# A nanobody interface with a Pseudomonas XRE family regulator

The target, an XRE family transcriptional regulator from Pseudomonas or one domain of it, has the sequence MEESTGNVYQDLGVGDAYEMQTKAEAVMKLAALMETAQMSGIEAAEKLEISLEKLEGMLRVRFRDIPSATISKYLNQISVKEA

The starting nanobody (VHH) has the sequence QVQLQESGGGLVQPGGSLRLSCAASGDDLIVLNEGWYRQAPGHQRELVAVKRLLYPDKYTESVKGRFTISRDNARKMVYLQMNSLKPEDTAVYYCNAVGVNPFSPSDEEYDYWGQGTQVTVSS

Predicted starting complex, target first:
């Protein structure tokens, strides 16, 4: 009996399931950081240099057409720590 | 799945105060909206206060200046501080959360409700 991989995209046959899973994990972290930092959508969009509309789309899981590298870059930008 | 648990309801005199609490537990979701609704007998359920991930907090007009919504991120708790209570605030208060699952191929929103807590303002 085969066990699920834990990747819903792979289990449902969505193409490039690894990339979609990576995006989902990054977007989840982005949302968590906004909540922990009490950062508004406008503040986050300004820090990432994107529109609030684009940020909302990503947080509503509309990221199929956004490369995973781009979302990872956004996560790094919002996570920057100062020495 | 997300489970919501309210507490803090009760009977209070006009002008009094109560604090409602909502504990959230369950699956990983991006929570877009989280807050409180109320329903009095014979009325439709109405928004009271909501925290929104992308936008400022929103209150129904009748509670502005009297009620304050807040969040304890570490405890996953949402609070509604209700001051200067009036008889028209009498209702069942429901905790609500709306979220999306980034690990789902669907962009469907998930809508969760607590079982409700009674608030009664009467002399």
């Amino acid at each position: 009996m085969e066990e699920s991989t834990g990747n819903v995209y792979q289990d449902l046959g969505v193409g490039d399931a690894y990339e979609m899973q990576t995006k989902a994990e990054a977007v989840m972290k982005l949302a968590a950081l906004m909540e922990t930092a009490q950062m508004s959508g406008i503040e986050a969009a300004e820090k990432l240099e994107i529109s609030l509309e684009k940020l909302e789309g990503m947080l509503r899981v509309r990221f199929r057409d956004i490369p995973s590298a781009t979302i990872s870059k956004y996560l790094n930008q919002i996570s920057v720590k100062e020495a | 799945q997300v489970q919501l648990q309210e507490s803090g309801g009760g009977l209070v005199q006009p002008g009094g105060s109560l604090r409602l609490s909502c504990a959230a537990s369950g699956d990983d979701l991006i929570v877009l909206n989280e807050g409180w609704y109320r329903q009095a007998p014979g009325h439709q359920r109405e928004l009271v206060a909501v925290k929104r991930l992308l936008y400022p907090d929103k209150y129904t007009e009748s509670v502005k200046g009297r009620f304050t919504i807040s969040r304890d991120n570490a405890r996953k708790m949402v609070y509604l501080q209700m001051n200067s209570l009036k008889p028209e605030d009498t209702a069942v208060y429901y905790c609500n959360a709306v979220g999306v699952n980034p690990f789902s191929p669907s962009d469907e929103e998930y809508d969760y409700w607590g079982q409700g807590t009674q608030v009664t303002v009467s002399s």

Residues are numbered sequentially along each chain, not by an antibody scheme. All structures and binding effects described here are computed, and none is measured.

The site is largely helical. On the target, CDR1 meets V27, M28, A31 and R60, while CDR2 lies against M34, E35, L55, E56 and L59. CDR3 covers Y9, L12, the helix around A24 and the stretch from R60 to F63. Each variant is made from, and compared with, the best design so far, called the parent.

## Nonpolar contacts of the three loops

The first variant is I30F, in CDR1, where the isoleucine rests on target V27, M28 and A31. Assuming the binder acquires I30F, the complex is predicted to be far less stable. No reliable pose emerges, and the parent stays. Phenylalanine is also hydrophobic, so the likely difficulty is fitting a broad, rigid ring against this helix.

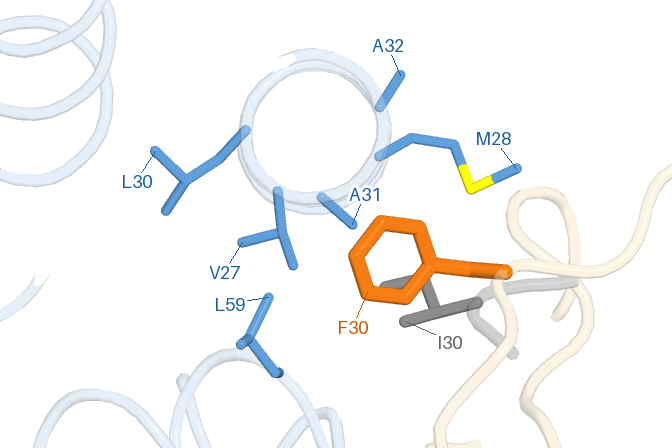
I30F laid onto the parent's pose near target V27, M28 and A31, with the old side chain gray, the new one orange and target residues blue. Only one of the repeated predictions is pictured each time, with dashes for its possible hydrogen bonds; a bond that most other predictions lack is treated as absent in the text.

The next variant combines V31K, L54Y, S104I and D107Y. Binder L54 sits against target L55, E56 and L59, and the backbone of S104 hydrogen-bonds to target Y9. Binder V31 only grazes target E35, as D107 does R60 to R62. Should these replacements be made, predicted recognition deteriorates sharply. The complex cannot be placed with confidence, and this variant alone cannot show which change is responsible.

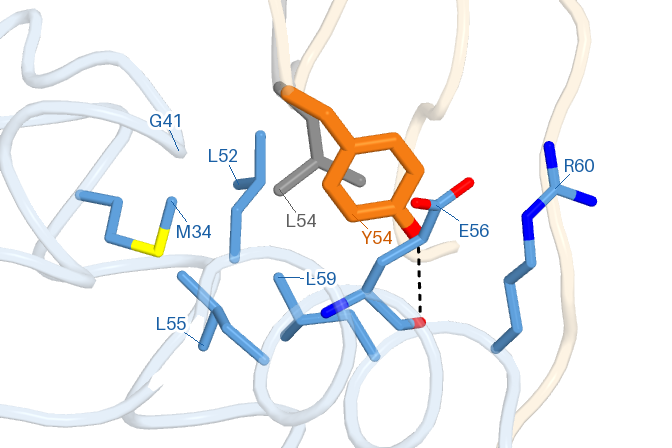
L54Y beside target L55, E56 and L59.

F103G removes a CDR3 ring that lies across target Q21, A24, E25 and M28. Swapped into the parent, it is expected to impair binding severely. No dependable pose remains. Glycine probably costs both the buried surface of the ring and some of the loop's rigidity.

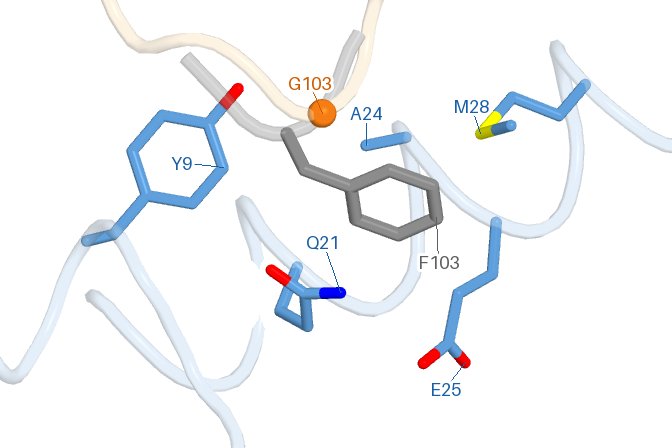
F103G with target Q21, A24, E25 and M28.

L54Y is now made alone, replacing the CDR2 leucine that touches target L55, E56 and L59. With this replacement, the modelled complex is much less stable. The pose is again uncertain, so L54Y could by itself account for the earlier combined result. Tyrosine may be too long, or its hydroxyl too polar, for this position.

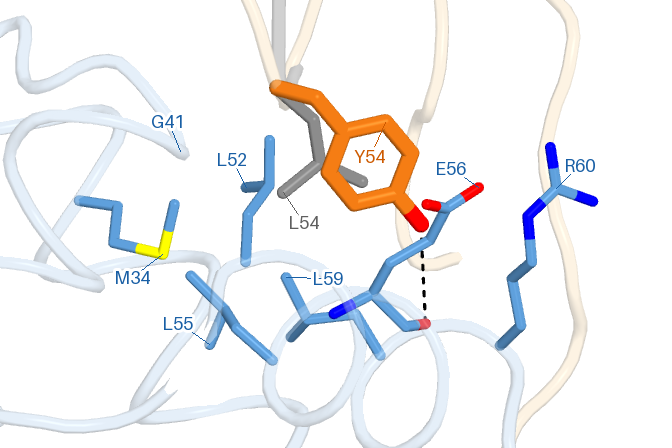
L54Y among target M34, G41, L55, E56 and L59.

## CDR3 and the target's arginines

D28T, I30L, V100R and S106N are introduced together. Binder D28 touches target M28, I30 covers V27, M28 and A31, V100 lies on R60 and V61, and S106 skims V61. Recognition is predicted to deteriorate greatly, and the starting design remains the parent.

In the model, T28 keeps its contact, L30 loses target A31 and N106 makes no stable contact. R100 retains the packing of valine but brings a positive charge close to target R60 and R62. Binder N73 also loses its hydrogen bond to the target E35 backbone, and P105 leaves target Y9. Charge repulsion is a plausible cause, although it is not isolated.

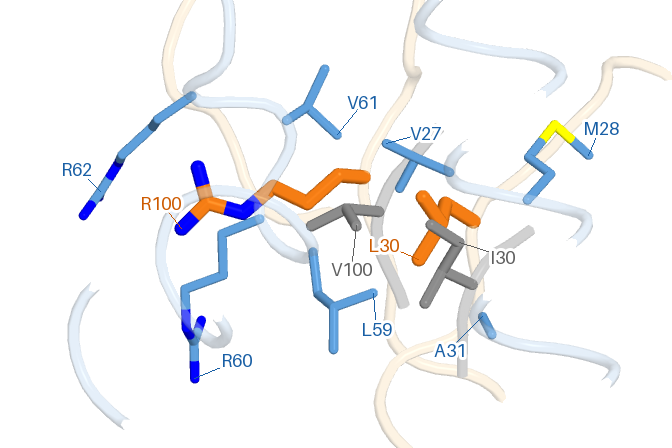
I30L and V100R with target V27, M28, A31, R60, V61 and R62.

P105F, S106F and D107E alter consecutive CDR3 residues. Binder P105 rests on target Y9 and L12, while S106 brushes V61 and D107 brushes R60 to R62. Swapped in together, they boost predicted binding, and this variant becomes the parent.

F105 lies against target M20 and Q21, and E107 forms salt bridges with R60 and R62. F106 still has little contact with V61, and binder L53 loses target L59. The extra methylene of glutamate probably brings the charge within reach of the arginines, while F105 buries nonpolar surface. Their separate contributions are unknown.

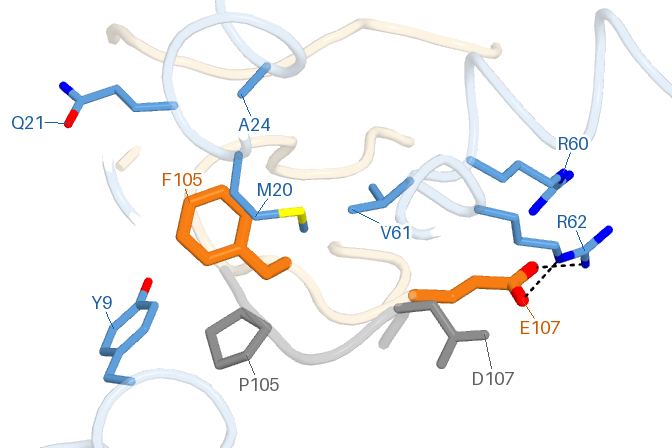
P105F and D107E with target Y9, M20, Q21, R60 and R62.

## CDR2 and the flanking loops

L53M changes a CDR2 leucine that now touches target M34 and E35. Assuming the binder acquires it, the complex is expected to be more stable, and the replacement is carried forward. M53 contacts target A31, M34 and L59, and binder F105 gains target L12. The longer, flexible side chain appears to span nonpolar surface that leucine leaves uncovered in this background.

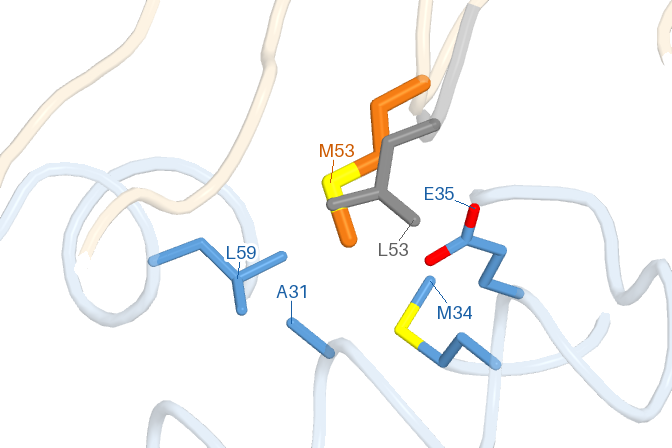
L53M with target A31, M34, E35 and L59.

The following variant carries D28W, L32E and F105W. Binder D28 now only grazes target M28, L32 lies on R60, and F105 touches V8, L12, M20 and Q21. Should these changes be made, predicted recognition deteriorates, so they are dropped.

E32 adds a salt bridge with target R60, but W28 gains nothing and W105 shifts to A17 and M20. Binder M53 loses target M34, and F106 loses a contact with target V8. The lost packing may outweigh the new charge pair.

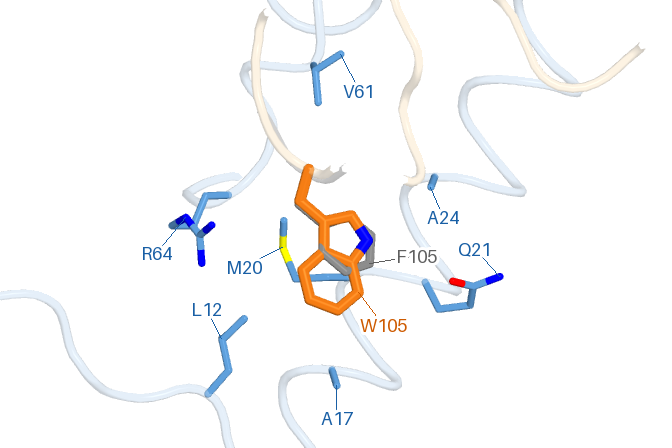
F105W with target L12, A17, M20 and Q21.

L54F, N101D, F105I and E107L are made together. Binder L54 contacts target G41, L55, E56 and L59, and N101 skims V61. F105 covers the patch around target M20, and E107 pairs with R60 and R62. Swapped into the parent, the set greatly impairs computed binding. No credible pose is found. Another ring at 54 and the removal of charge at 107 are both reasonable suspects.

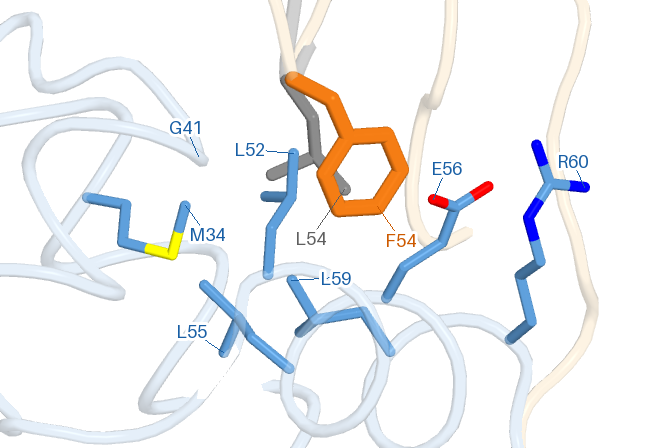
L54F with target G41, L55, E56 and L59.

L29M, I30W, L54F and Y55H alter CDR1 and CDR2. Binder L29 brushes target M28, and I30 and L54 occupy their helical patches. Binder Y55 rests on target L52 and hydrogen-bonds to E56. With these replacements, the complex is predicted to be far less stable. Its pose is unresolved. The result fits the earlier response to rings at 30 and 54, but cannot be assigned to either.

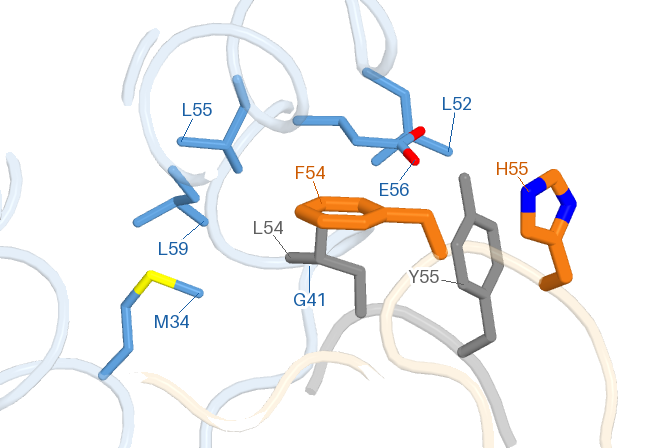
L54F and Y55H with target G41, L52, L55, E56 and L59.

The next variant combines D28S, L29Y, Y55L and E109L. Binder D28 and L29 lie at the edge of target M28, Y55 hydrogen-bonds to E56, and E109 forms a salt bridge with R60. Recognition is expected to deteriorate sharply. No trustworthy pose results. Leucine can make neither the hydrogen bond nor the salt bridge, which may explain the loss, though the CDR1 changes could contribute.

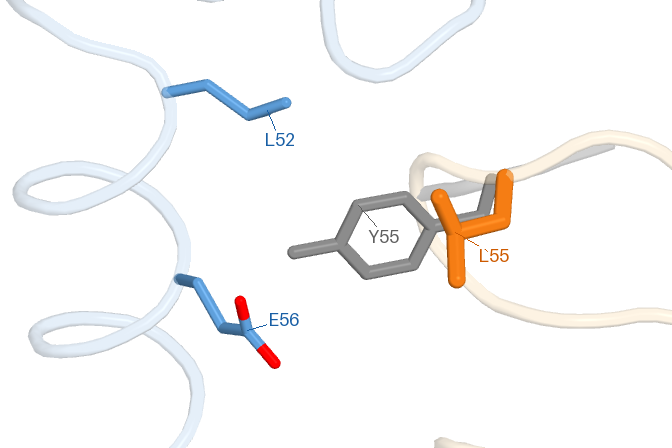
Y55L laid onto the parent's pose beside target L52 and E56.

## CDR1 and CDR3 between target M28 and R60

I30K, L32I and P102A replace residues that respectively touch target V27, M28 and A31; target R60; and target A24, M28 and F63. Together they severely impair predicted binding. The complex has no convincing pose. Lysine would place a charge on a nonpolar patch and alanine would relax the loop, but neither effect is tested separately.

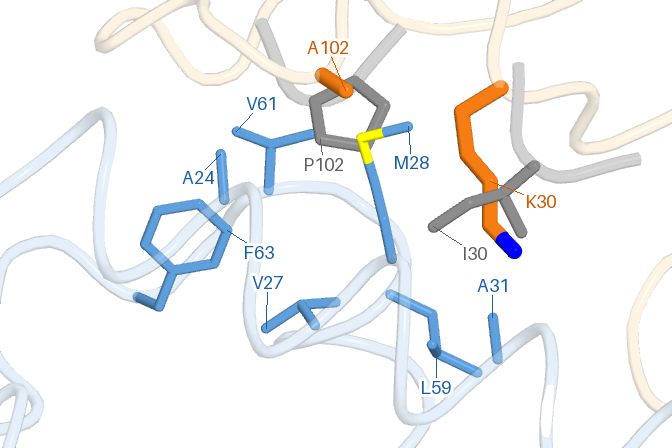
P102A and I30K with target A24, V27, M28, A31 and F63.

V98R changes a CDR3 residue with no stable target contact. Assuming the binder acquires it, the modelled complex is about as stable as before, and the parent is retained. R98 also stays clear of the target, probably explaining the tolerance. Binder M53, F105 and F106 lose contacts with target L59, L12 and V8, respectively, at no evident cost.

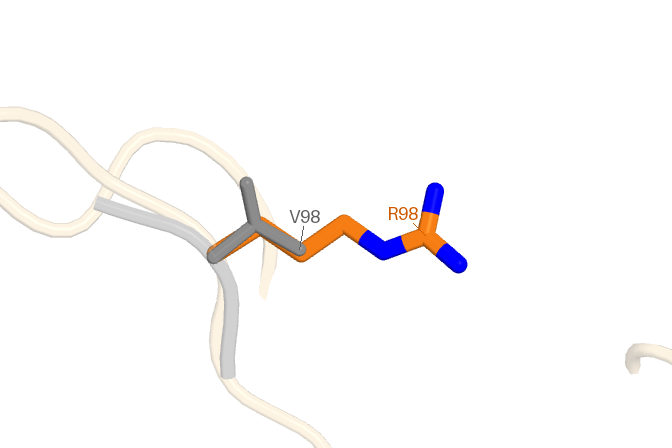
V98R, with no target residue close enough to be drawn.

V98R is then combined with L32F, M53L and D57T. Binder L32 rests on target R60 and M53 on A31, M34 and L59, while D57 and V98 make no lasting contact. Should these replacements be made, predicted recognition improves, and all pass into the new parent.

F32 touches target L59 as well as R60, L53 returns to M34 and E35, and T57 and R98 remain out of contact. Binder L54 gains a hydrogen bond between its backbone and that of target G41, but leaves L55 and L59. Binder Y55 loosens from target L52, and binder E34 approaches the like charge of target E35. F32 may take over coverage of L59, making methionine at 53 dispensable, although no replacement can be credited alone.

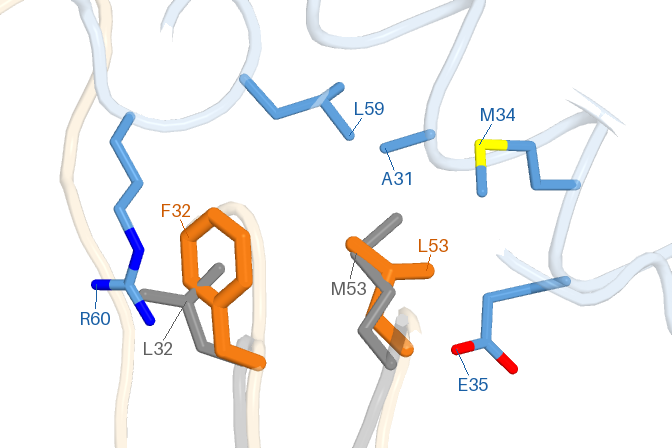
M53L and L32F with target A31, M34, E35, L59 and R60.

## The CDR3 tip and its surroundings

F32Y, F105Y and E107Y introduce tyrosines where binder F32 touches target L59 and R60, F105 touches M20 and Q21, and E107 lies on R60 and pairs with R62. Swapped into the parent, they are expected to impair binding greatly.

Y32 keeps only R60, Y105 moves to L12, and Y107 lies on M20 and V61 without a salt bridge. Binder L54 and Y55 regain their earlier packing, but L53 loses target E35 and P102 loses target F63. The missing charge pair and rearranged CDR3 contacts probably outweigh that recovery.

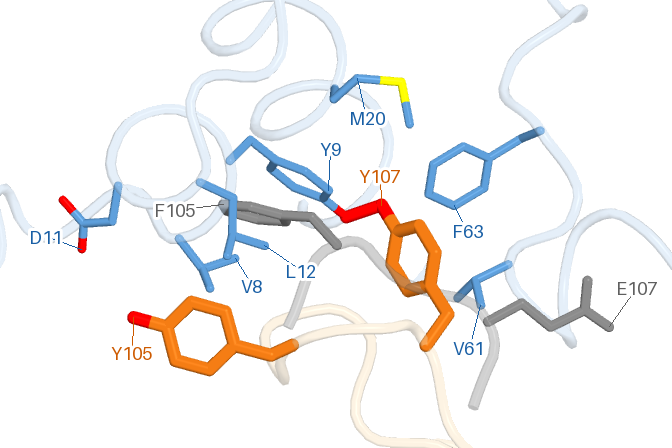
F105Y and E107Y, with the parent laid onto the new pose, near target L12, M20 and V61.

P102R replaces the proline seated on target A24, M28 and F63. With arginine here, the complex is predicted to be much less stable. R102 keeps only M28, while binder I30 loses target V27 and A31 and V100 loses target V61. A long, charged side chain apparently cannot fit this nonpolar seat without displacing neighboring contacts.

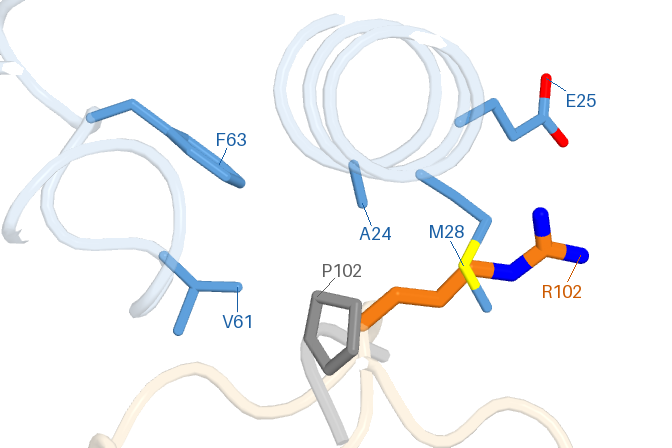
P102R with target A24, M28, V61 and F63.

Y55R, F105P and E107D are made together. Binder Y55 now only grazes target L52 and E56, F105 lies on M20 and Q21, and E107 touches R60 and pairs with R62. Predicted recognition deteriorates markedly, and the parent stands.

The pose shifts, neither R55 nor P105 holds a contact, and binder P102 loses target F63. D107 still pairs with target R62 but no longer lies against the arginines, suggesting that the salt bridge alone cannot hold the interface.

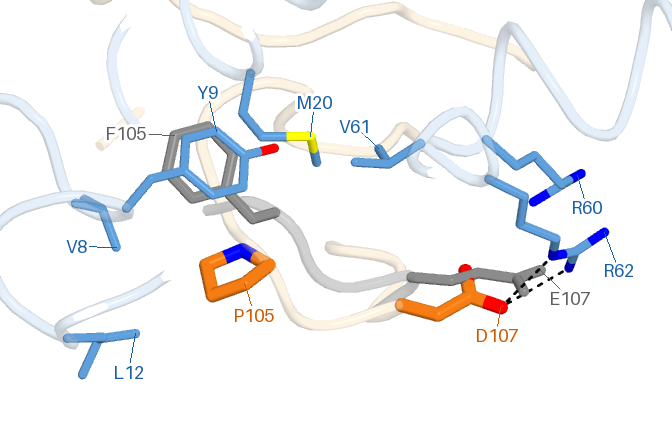
E107D and F105P with target L12, M20, R60 and R62.

## What the target asks of a binder

The best design carries L32F, D57T, V98R, P105F, S106F and D107E. It is predicted to bind far better than the starting nanobody, through a confidently modelled interface.

Its sequence is QVQLQESGGGLVQPGGSLRLSCAASGDDLIVFNEGWYRQAPGHQRELVAVKRLLYPTKYTESVKGRFTISRDNARKMVYLQMNSLKPEDTAVYYCNARGVNPFSFFEEEYDYWGQGTQVTVSS

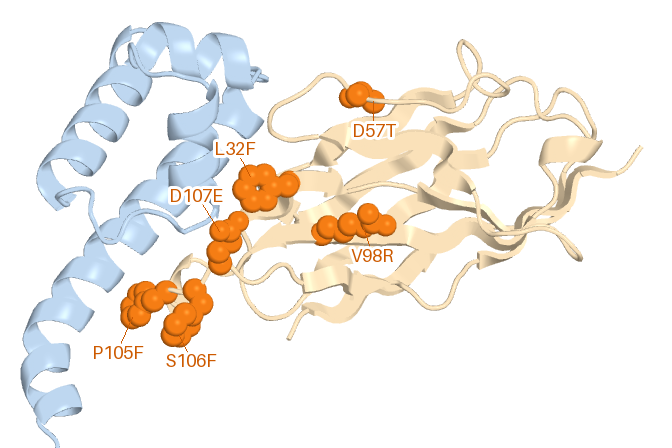
The final complex, with the target pale blue, the binder pale orange and side chains that differ from the start as orange spheres.

The predictions favor a closely fitted nonpolar center. Binder I30, P102 and F103 gather around target M28, and call for a branched aliphatic side chain, a compact ring and a broad aromatic ring, respectively. CDR2 is best served by leucine at 54 and by leucine or methionine at 53, depending on the background. Phenylalanines at 32, against target L59 and R60, and at 105, against target M20 and Q21, are also favored, though only tested alongside other replacements.

Beside this center, the models favor binder glutamates at 107 and 109, paired with target R62 and R60, and binder framework R71 pairs with target E35. Single replacements argue against phenylalanine at 30, tyrosine at 54, arginine at 102 and glycine at 103. Combined variants suggest, less firmly, avoiding positive charge at 100 and keeping the acids that face the target's arginines.